The target is a manganese transport regulator from Coriobacteriia.

Target sequence: MRASSRSSRPSGRGCAAPRCPTRTEAAERSDPVPEVNPPKPLSMANEDYLEAVWRIMLERDDDSVRSVDVAELLGVSKASVNKAISTLKDHGYVEQNRYGRVALTEPGRRYAARLWRCHRALRAFLTSDLGVDPAVADGEACEMEHALSQDTMDRLLAYLEREGTVVDGDLDG

Starting binder sequence: MSREERRRERREKFREREEKFRRILEDYLSGGISPEEFKEYLKNNPVDYLLYILYRIRYFRKQ

Co-folded model of the target and the binder:
């Protein structure tokens, strides 16, 4: 198939004279690479919720968190958090007690810790190797994290550790 | 050597890598490198794959 709707443009002479690609043409031609990696098991939004639970637990040295704390951290409604928690429970990543507090299961903890390790490694790459302003780097690390499959994240994390990029503390600590 | 000095040396070393990647990306976007060739290049160059992901994020953010 594929680019059939794009080839309907009247300027079909791209081979003869290269022209500056439009935003749409660039997007079409640059997408094949992400297809190499398998899709992630959770949506981007649900990964953010899982990571948020982990971060709150670390900050407060607590084994569980309240959904209101997650809502405040992410700047979203409690209804959105409740939907995400329900999905995370269905996937076996979190449990919720009768008071509504959310705790990570063992698989949830492993997944969340991996996301946070990846985020910190990408942030270090952006600041240390590329010289990106720390305020900008945190947001870009988050976006890059969502673009990567788990397998790709694991490979890149191992590579960045070998390169010495992750020198600001232990990624496992 | 201090942590700050190590970061500075990394940035300098990495600047050349960024410029090399930018030329390869321009070749790909202009059709000078096939999608299959570019995919293979990125598989063999994990850091450049990160640069490509960053390029995509920044490109689509400016939409």
């Amino acid at each position: 198939m594929r680019a059939s709707s794009r080839s309907s443009r009247p300027s079909g002479r791209g081979c003869a004279a290269p022209r500056c690609p439009t935003r749409t043409e660039a997007a079409e031609r640059s997408d094949p690479v992400p297809e190499v990696n398998p899709p992630k098991p959770l949506s981007m939004a649900n990964e953010d919720y899982l990571e948020a639970v982990w971060r709150i637990m670390l900050e407060r040295d607590d084994d569980s968190v309240r959904s209101v704390d997650v809502a405040e951290l992410l700047g979203v409604s409690k209804a959105s958090v409740n939907k995400a928690i329900s999905t995370l429970k269905d996937h076996g990543y979190v449990e919720q007690n009768r008071y509504g507090r959310v705790a990570l299961t063992e698989p949830g903890r492993r997944y969340a810790a991996r996301l946070w390790r990846c985020h910190r490694a990408l942030r270090a790459f952006l600041t240390s190797d590329l010289g990106v302003d720390p305020a900008v780097a945190d947001g870009e690390a988050c976006e890059m994290e969502h673009a990567l499959s788990q397998d790709t994240m694991d490979r890149l994390l191992a590579y960045l550790e070998r390169e010495g990029t992750v020198v600001d503390g232990d990624l496992d600590g | 050597m201090s942590r700050e000095e190590r970061r500075r040396e990394r940035r300098e070393k990495f600047r050349e890598r960024e410029e090399k990647f930018r030329r390869i990306l321009e070749d790909y976007l202009s059709g000078g490198i096939s999608p299959e060739e570019f995919k293979e290049y990125l598989k063999n160059n994990p850091v450049d794959y990160l640069l490509y992901i960053l390029y995509r994020i920044r490109y689509f953010r400016k939409q």

All structures and effects on binding described here are computed predictions, and none has been measured.

## Trial 1: Leu51Asn

Leu51Asn, in the binder's third helix, reduces predicted binding. Leu51 rests against target Leu130, whereas Asn51 only grazes that residue and target Phe125. The binder moves, and its Phe14 and Glu18 also lose contact with Leu130. A short, polar amide is probably a poor partner for this hydrophobic surface, and the starting design remains the parent.

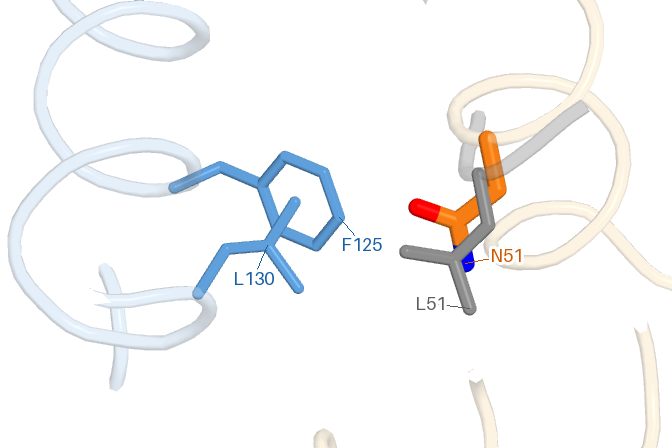
Leu51Asn near target Phe125 and Leu130, with the old side chain in gray, the new one in orange and target residues in blue. Dashes in these pictures mark polar contacts in a single prediction; the text counts only contacts that most of the models share.

## Trial 2: Arg17Gln

With Arg17Gln, in the first helix, predicted binding is essentially unchanged. Arg17 only brushes target Tyr159, so little seems to be lost when Gln17 finds no lasting partner. Binder Leu50 also leaves target Leu122, at no evident cost. The parent is kept.

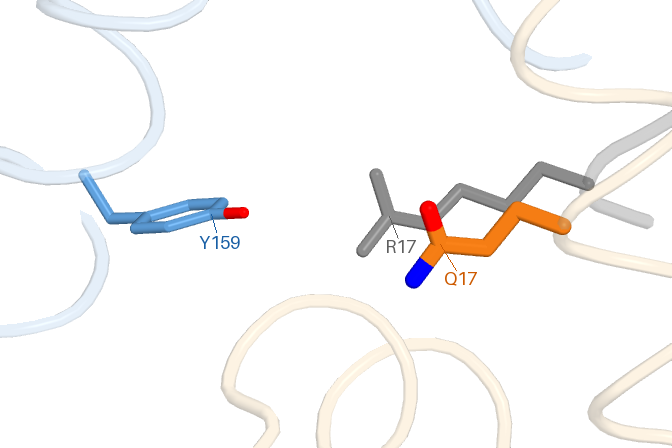
Arg17Gln beside target Tyr159.

## Trial 3: Tyr49Lys, Lys62Gly and Gln63Asn

Together, Tyr49Lys, Lys62Gly and Gln63Asn are predicted to be harmful and are dropped. In the third helix, Tyr49 lies against target Val33, Leu148 and Thr152. Lys49 keeps Thr152 and forms a salt bridge with target Glu35, but gives up the hydrophobic partners. The two terminal replacements go from no steady contact to faint ones. The new charge pair may not repay the lost ring packing, though Tyr49Lys is not tested alone.

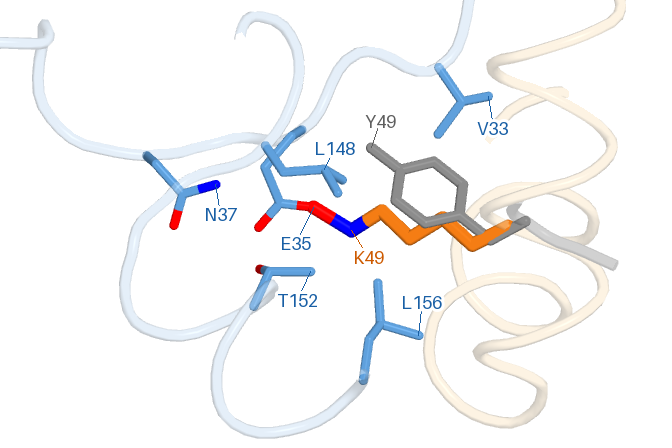
Tyr49Lys among target Val33, Glu35, Leu148 and Thr152.

## Trial 4: Leu51Arg

Predicted binding is sharply reduced by Leu51Arg, and the parent stands. The binder can no longer be placed confidently, so there are no new contacts to compare with leucine's packing against target Leu130. Burying a charge is costly, and this result, like that for asparagine, suggests that position 51 needs a nonpolar side chain.

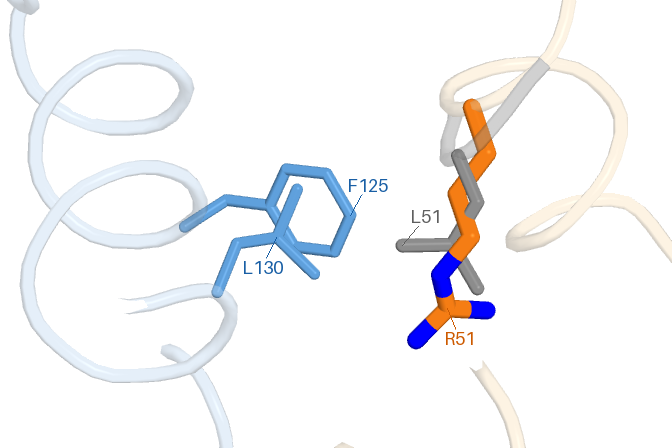
Leu51Arg with target Phe125 and Leu130.

## Trial 5: Arg11Tyr, Tyr28Phe and Phe60Leu

The combination of Arg11Tyr, Tyr28Phe and Phe60Leu reduces predicted binding. In the first helix, Tyr11 keeps arginine's contact with target Gly131 and adds Leu130. Tyr28 hydrogen-bonds to the backbone of target Arg29 and Ser30, but Phe28, lacking the hydroxyl, merely skims them. Position 60 has no steady partner before or after. The lost hydrogen bonding is one possible cause, but the effects cannot be separated, and none of the replacements is kept.

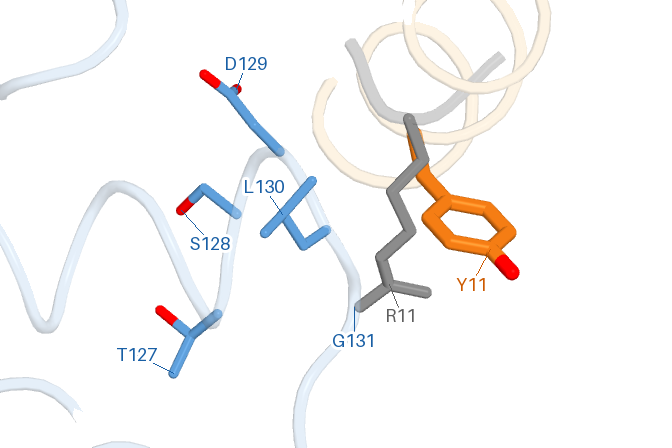
Arg11Tyr near target Asp129, Leu130 and Gly131.

## Trial 6: Lys39Met, Leu51Met and Arg56Lys

As a set, Lys39Met, Leu51Met and Arg56Lys are predicted to be harmless, though they bring no gain and are not adopted. Met39, in the second helix, loses lysine's light touch on target Pro32 and Val33, and Lys56 lacks arginine's salt bridge with target Asp31. Met51 preserves the nonpolar contact with target Leu130. As the binder resettles, its Ile53 trades target Ala147 for Leu148. These changes may each be small, or they may cancel.

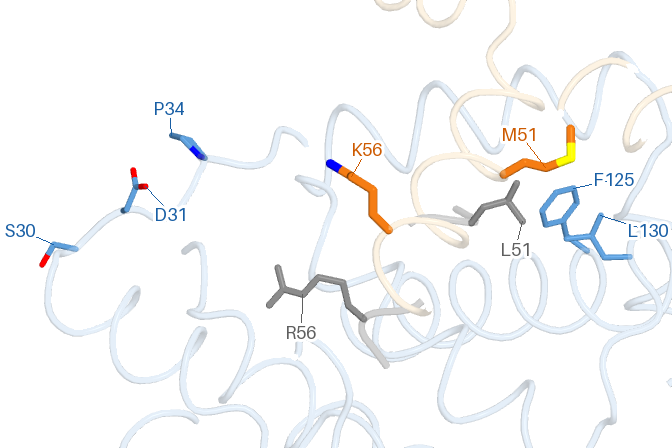
Leu51Met and Arg56Lys with target Asp31, Phe125 and Leu130.

## Trial 7: Pro46Tyr, Val47Phe and Arg56Lys

Predicted binding is improved by Pro46Tyr, Val47Phe and Arg56Lys together, and this design becomes the parent. Near the start of the third helix, Tyr46 keeps proline's contacts with target Leu156 and Tyr159 and extends to Arg155. Phe47 keeps valine's contacts with target Phe125 and Tyr159 and reaches Leu130. Lys56 again lacks the bridge to target Asp31.

The binder repositions: its Ile53 gains target Leu148 as its Tyr49 loses it, and its Phe14 leaves target Phe125 and Leu130. The larger rings plausibly cover the hydrophobic surface better, but no single replacement can take the credit.

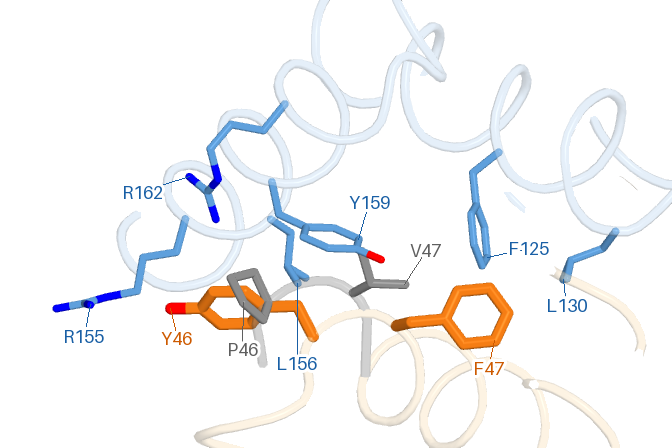
Val47Phe and Pro46Tyr against target Phe125, Leu130, Arg155, Leu156 and Tyr159.

## Trial 8: Arg10Ile

Arg10Ile is predicted to be very harmful and is discarded. From the first helix, Arg10 forms a salt bridge with target Asp129 and hydrogen-bonds to target Thr165 and the backbone of Glu163. Ile10 holds on to none of them. Arginine's long chain ends in a charged group that donates hydrogen bonds in several directions, which likely suits this oxygen-rich site.

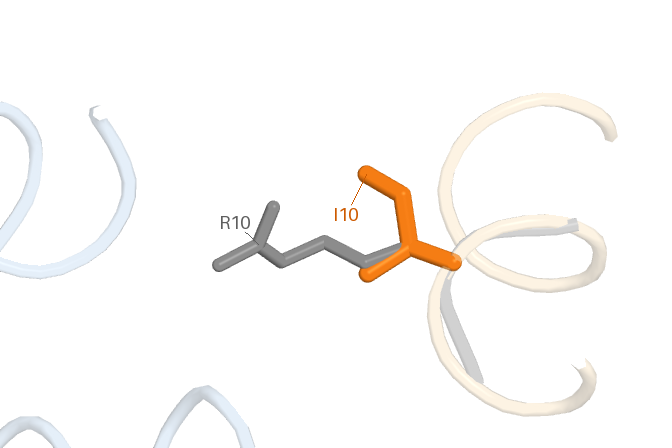
Arg10Ile, with the old binder laid onto the new pose and no target residue close enough to draw.

## Trial 9: Phe60Gln

Phe60Gln leaves predicted binding about where it was. Neither side chain, near the end of the third helix, engages the target steadily, which probably explains why a polar residue can stand in for a ring. The binder moves and its Tyr52 meets target Val33 without a clear benefit, so the parent is retained.

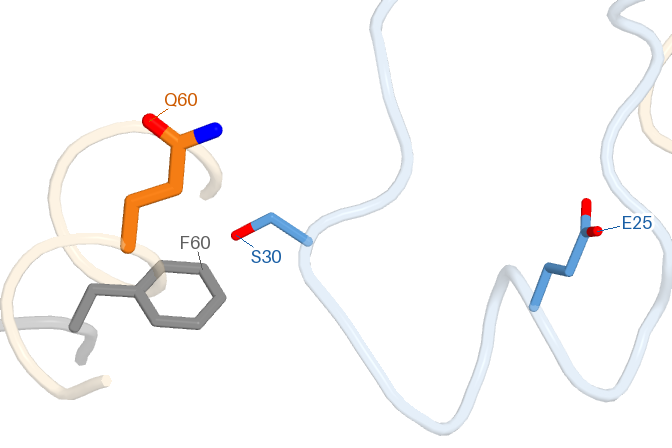
Phe60Gln with target Glu25 and Ser30.

## Trial 10: Arg17Leu, Tyr28Gln and Ile57Met

Arg17Leu, Tyr28Gln and Ile57Met together greatly reduce predicted binding and are dropped. In this parent, Arg17 hydrogen-bonds to target Tyr159 and pairs with target Glu163, and Leu17 does neither. Position 28 has no steady contact with either side chain, while Met57 lies against target Glu143 and Met144 as isoleucine does. The binder shifts, and its Glu18 leaves target Leu130. The change at position 17 is the most visible, but that does not make it the cause.

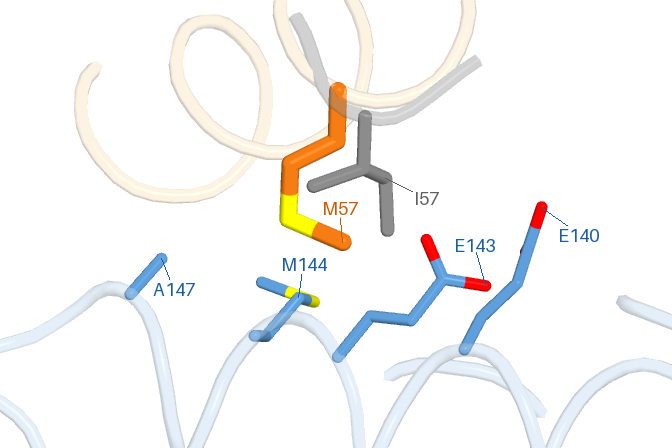
Ile57Met beside target Glu140, Glu143, Met144 and Ala147.

## Trial 11: Arg10Ser

Arg10Ser reduces predicted binding, though less severely than isoleucine does, and the parent stays. The links to target Asp129, Glu163 and Thr165 disappear again, and the binder changes position. Serine can form hydrogen bonds, but it is short and uncharged, so polarity alone appears insufficient here.

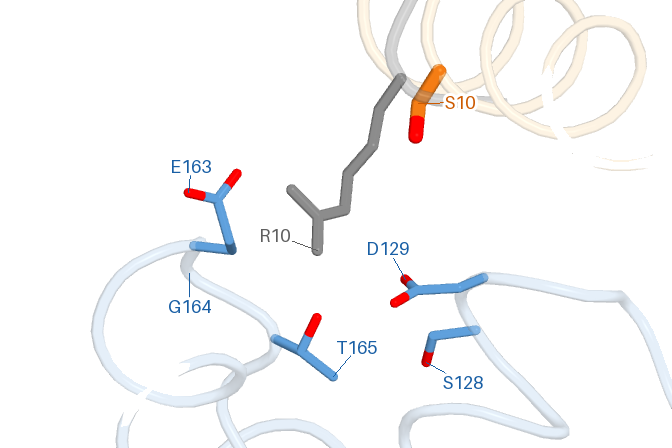
Arg10Ser near target Asp129, Glu163 and Thr165.

## Trial 12: Arg17Ala, Leu29Lys and Phe60Glu

Predicted binding is roughly unchanged with Arg17Ala, Leu29Lys and Phe60Glu, so they are not carried forward. Ala17 gives up the links to target Tyr159 and Glu163. Lys29 exchanges leucine's packing against target Pro21 for glancing contact with target Ala26 and Arg29, and position 60 remains free. The binder shifts, bringing its Tyr28 and Phe38 against target Pro32 and its Pro35 against target Arg29. Those gains may compensate, but Arg17 appears dispensable here, so its loss alone is a doubtful explanation for trial 10.

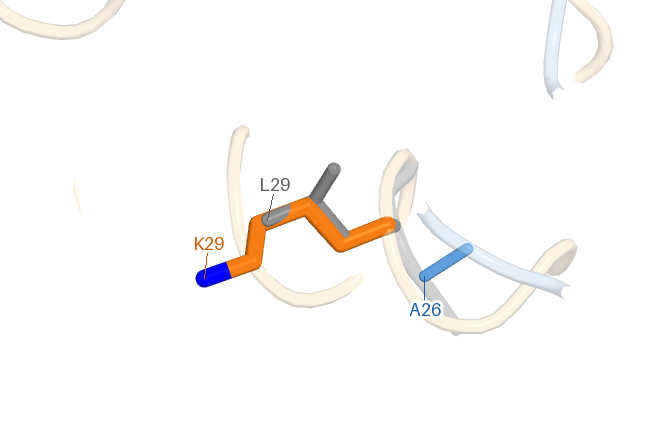
Leu29Lys near target Ala26, with the old binder laid onto the new pose.

## Trial 13: Leu51Met

On its own, Leu51Met is predicted to be helpful, and the variant becomes the parent. Methionine meets target Leu130 just as leucine does, so the local contact does not explain the gain. The differences lie elsewhere: the binder's Phe38 and Leu42 settle against target Pro32 and Val33, and its Lys56 forms a salt bridge with target Asp31. A flexible side chain that is still nonpolar may permit this adjustment. Trial 6 includes the same replacement without a gain, but on a different parent and alongside other changes.

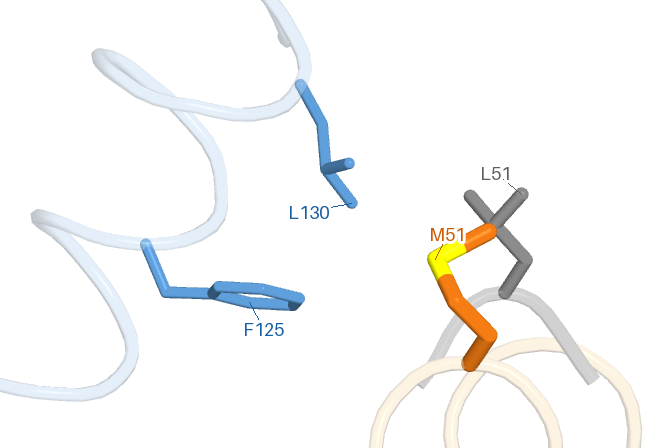
Leu51Met against target Phe125 and Leu130.

## Trial 14: Tyr46Gly

Tyr46Gly brings a large reduction in predicted binding and is not kept. The tyrosine ring spans target Arg155, Leu156 and Tyr159, whereas glycine scarcely reaches the last two. As the binder moves, its Lys39, Tyr49 and Leu50 lose target Pro32, Val33 and Tyr159, respectively. Bulk here seems to steady the wider interface, and glycine may also loosen the helix.

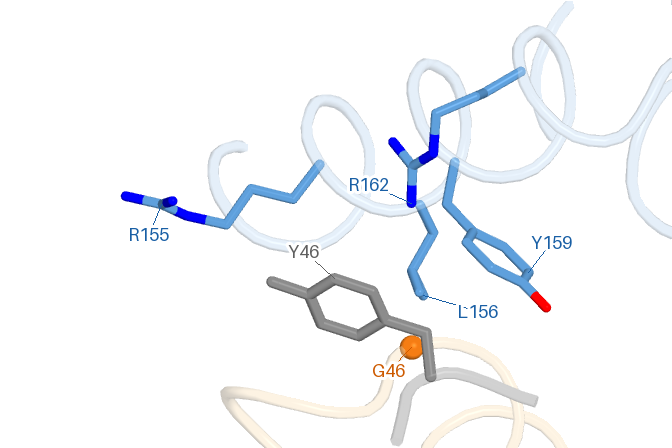
Tyr46Gly beside target Arg155, Leu156 and Tyr159.

## Trial 15: Leu54Glu

Leu54Glu is predicted to be severely harmful, leaving the parent in place. Leu54, midway along the third helix, nestles among target Leu126, Glu140 and Met144. With glutamate, no reliable bound arrangement emerges. The replacement would put a negative charge beside hydrophobic side chains and the like charge of Glu140, and either could be costly.

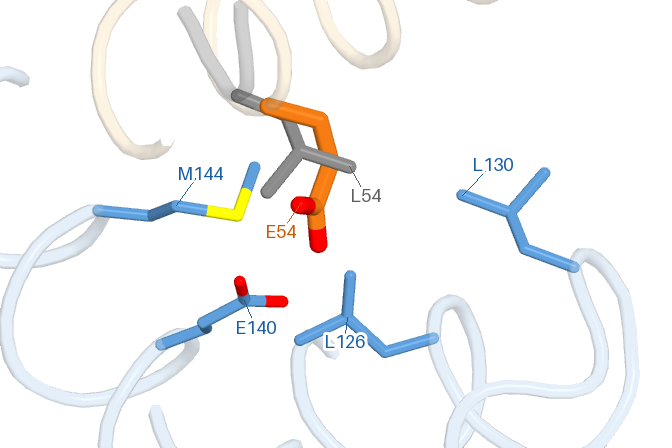
Leu54Glu with target Leu126, Glu140 and Met144, the variant laid onto the earlier design's pose.

## Trial 16: Phe47Ile, Tyr52Arg and Lys56Arg

With Phe47Ile, Tyr52Arg and Lys56Arg, predicted binding is strongly reduced, and the set is dropped. In the parent, Phe47 contacts target Phe125, Leu130 and Tyr159, Tyr52 rests against target Pro32, and Lys56 pairs with target Asp31. The variant's placement is too uncertain to show what survives. Arginine at 56 makes that same pairing in the starting design, so suspicion leans toward the loss of either ring.

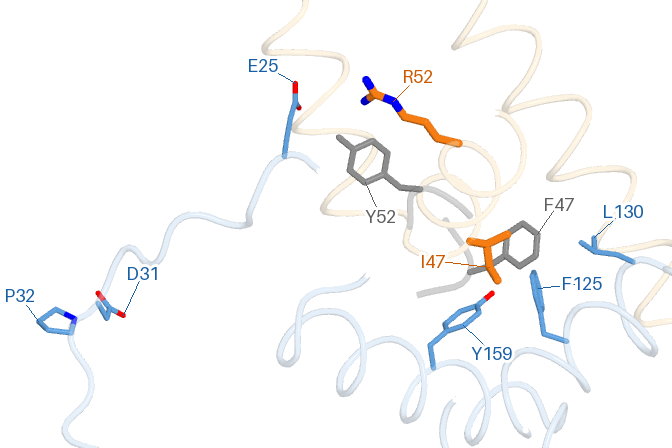
Phe47Ile and Tyr52Arg with target Pro32, Phe125, Leu130 and Tyr159.

## Trial 17: Arg10His, Arg17Ser and Arg58His

Arg10His, Arg17Ser and Arg58His are together predicted to be highly harmful and are not adopted. His10 retains only a hydrogen bond to target Asp129, and Ser17 loses target Tyr159 and Glu163. In the third helix, His58 touches and hydrogen-bonds to target Glu140 in place of arginine's salt bridge. Binder Leu50 also loses target Tyr159 and Leu160. Histidine is shorter than arginine and mostly neutral, so weaker pairing with the acidic residues is a reasonable inference, though the blame cannot be divided.

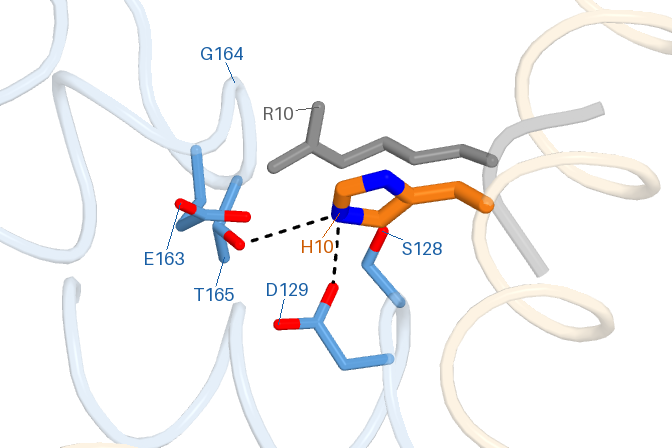
Arg10His near target Asp129, Glu163 and Thr165.

## Trial 18: Phe47Val, Arg58Phe and Phe60Lys

Predicted binding is heavily reduced by Phe47Val, Arg58Phe and Phe60Lys, and the parent is kept. No dependable placement is found for the variant. Val47 removes the ring that reaches target Leu130, Phe58 cannot form a salt bridge with target Glu140, and position 60 has no steady contact to lose. Since valine is tolerated at 47 in the starting design, the lost charge at 58 may matter more, but this trial cannot establish that.

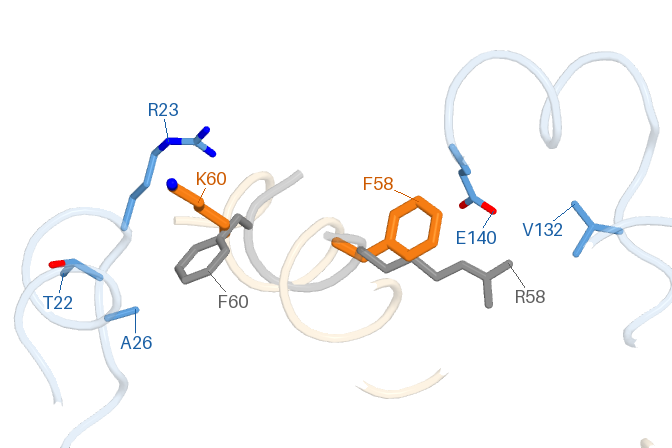
Arg58Phe and Phe60Lys with target Arg23, Val132 and Glu140, the variant laid onto the earlier design's pose.

## The final design and what the predictions favor

The best design comes from trial 13 and carries Pro46Tyr, Val47Phe, Leu51Met and Arg56Lys. Its predicted binding is greatly improved over the start, and its interface is modelled with confidence.

Final binder sequence: MSREERRRERREKFREREEKFRRILEDYLSGGISPEEFKEYLKNNYFDYLMYILYKIRYFRKQ

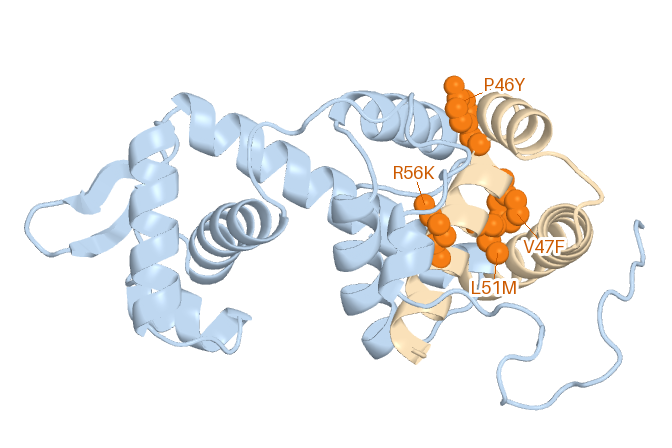
The whole final complex, with the target in pale blue, the binder in pale orange and the side chains that differ from the start as orange spheres.

The predictions favor a hydrophobic face on the binder's third helix, set against target Phe125, Leu126, Leu130, Met144, Leu156 and Tyr159. The best design has aromatic rings at binder positions 46 and 47, methionine at 51 and leucine at 54. Its Leu50, Ile53 and Ile57 complete that face, and Tyr49 and Tyr52 meet the target loop at Pro32 and Val33, though none of these is tested alone.

Around this core, the predictions favor long, positively charged side chains facing the target's acidic residues. Binder Arg10, opposite target Asp129, has the clearest support, while the case for binder Arg58, opposite target Glu140, rests on combined replacements. Binder position 60 appears tolerant, and position 17 can give up arginine in some settings. The changes to avoid are asparagine or arginine at 51, a negative charge at 54, removal of the side chain at 46, and short or uncharged substitutes for Arg10.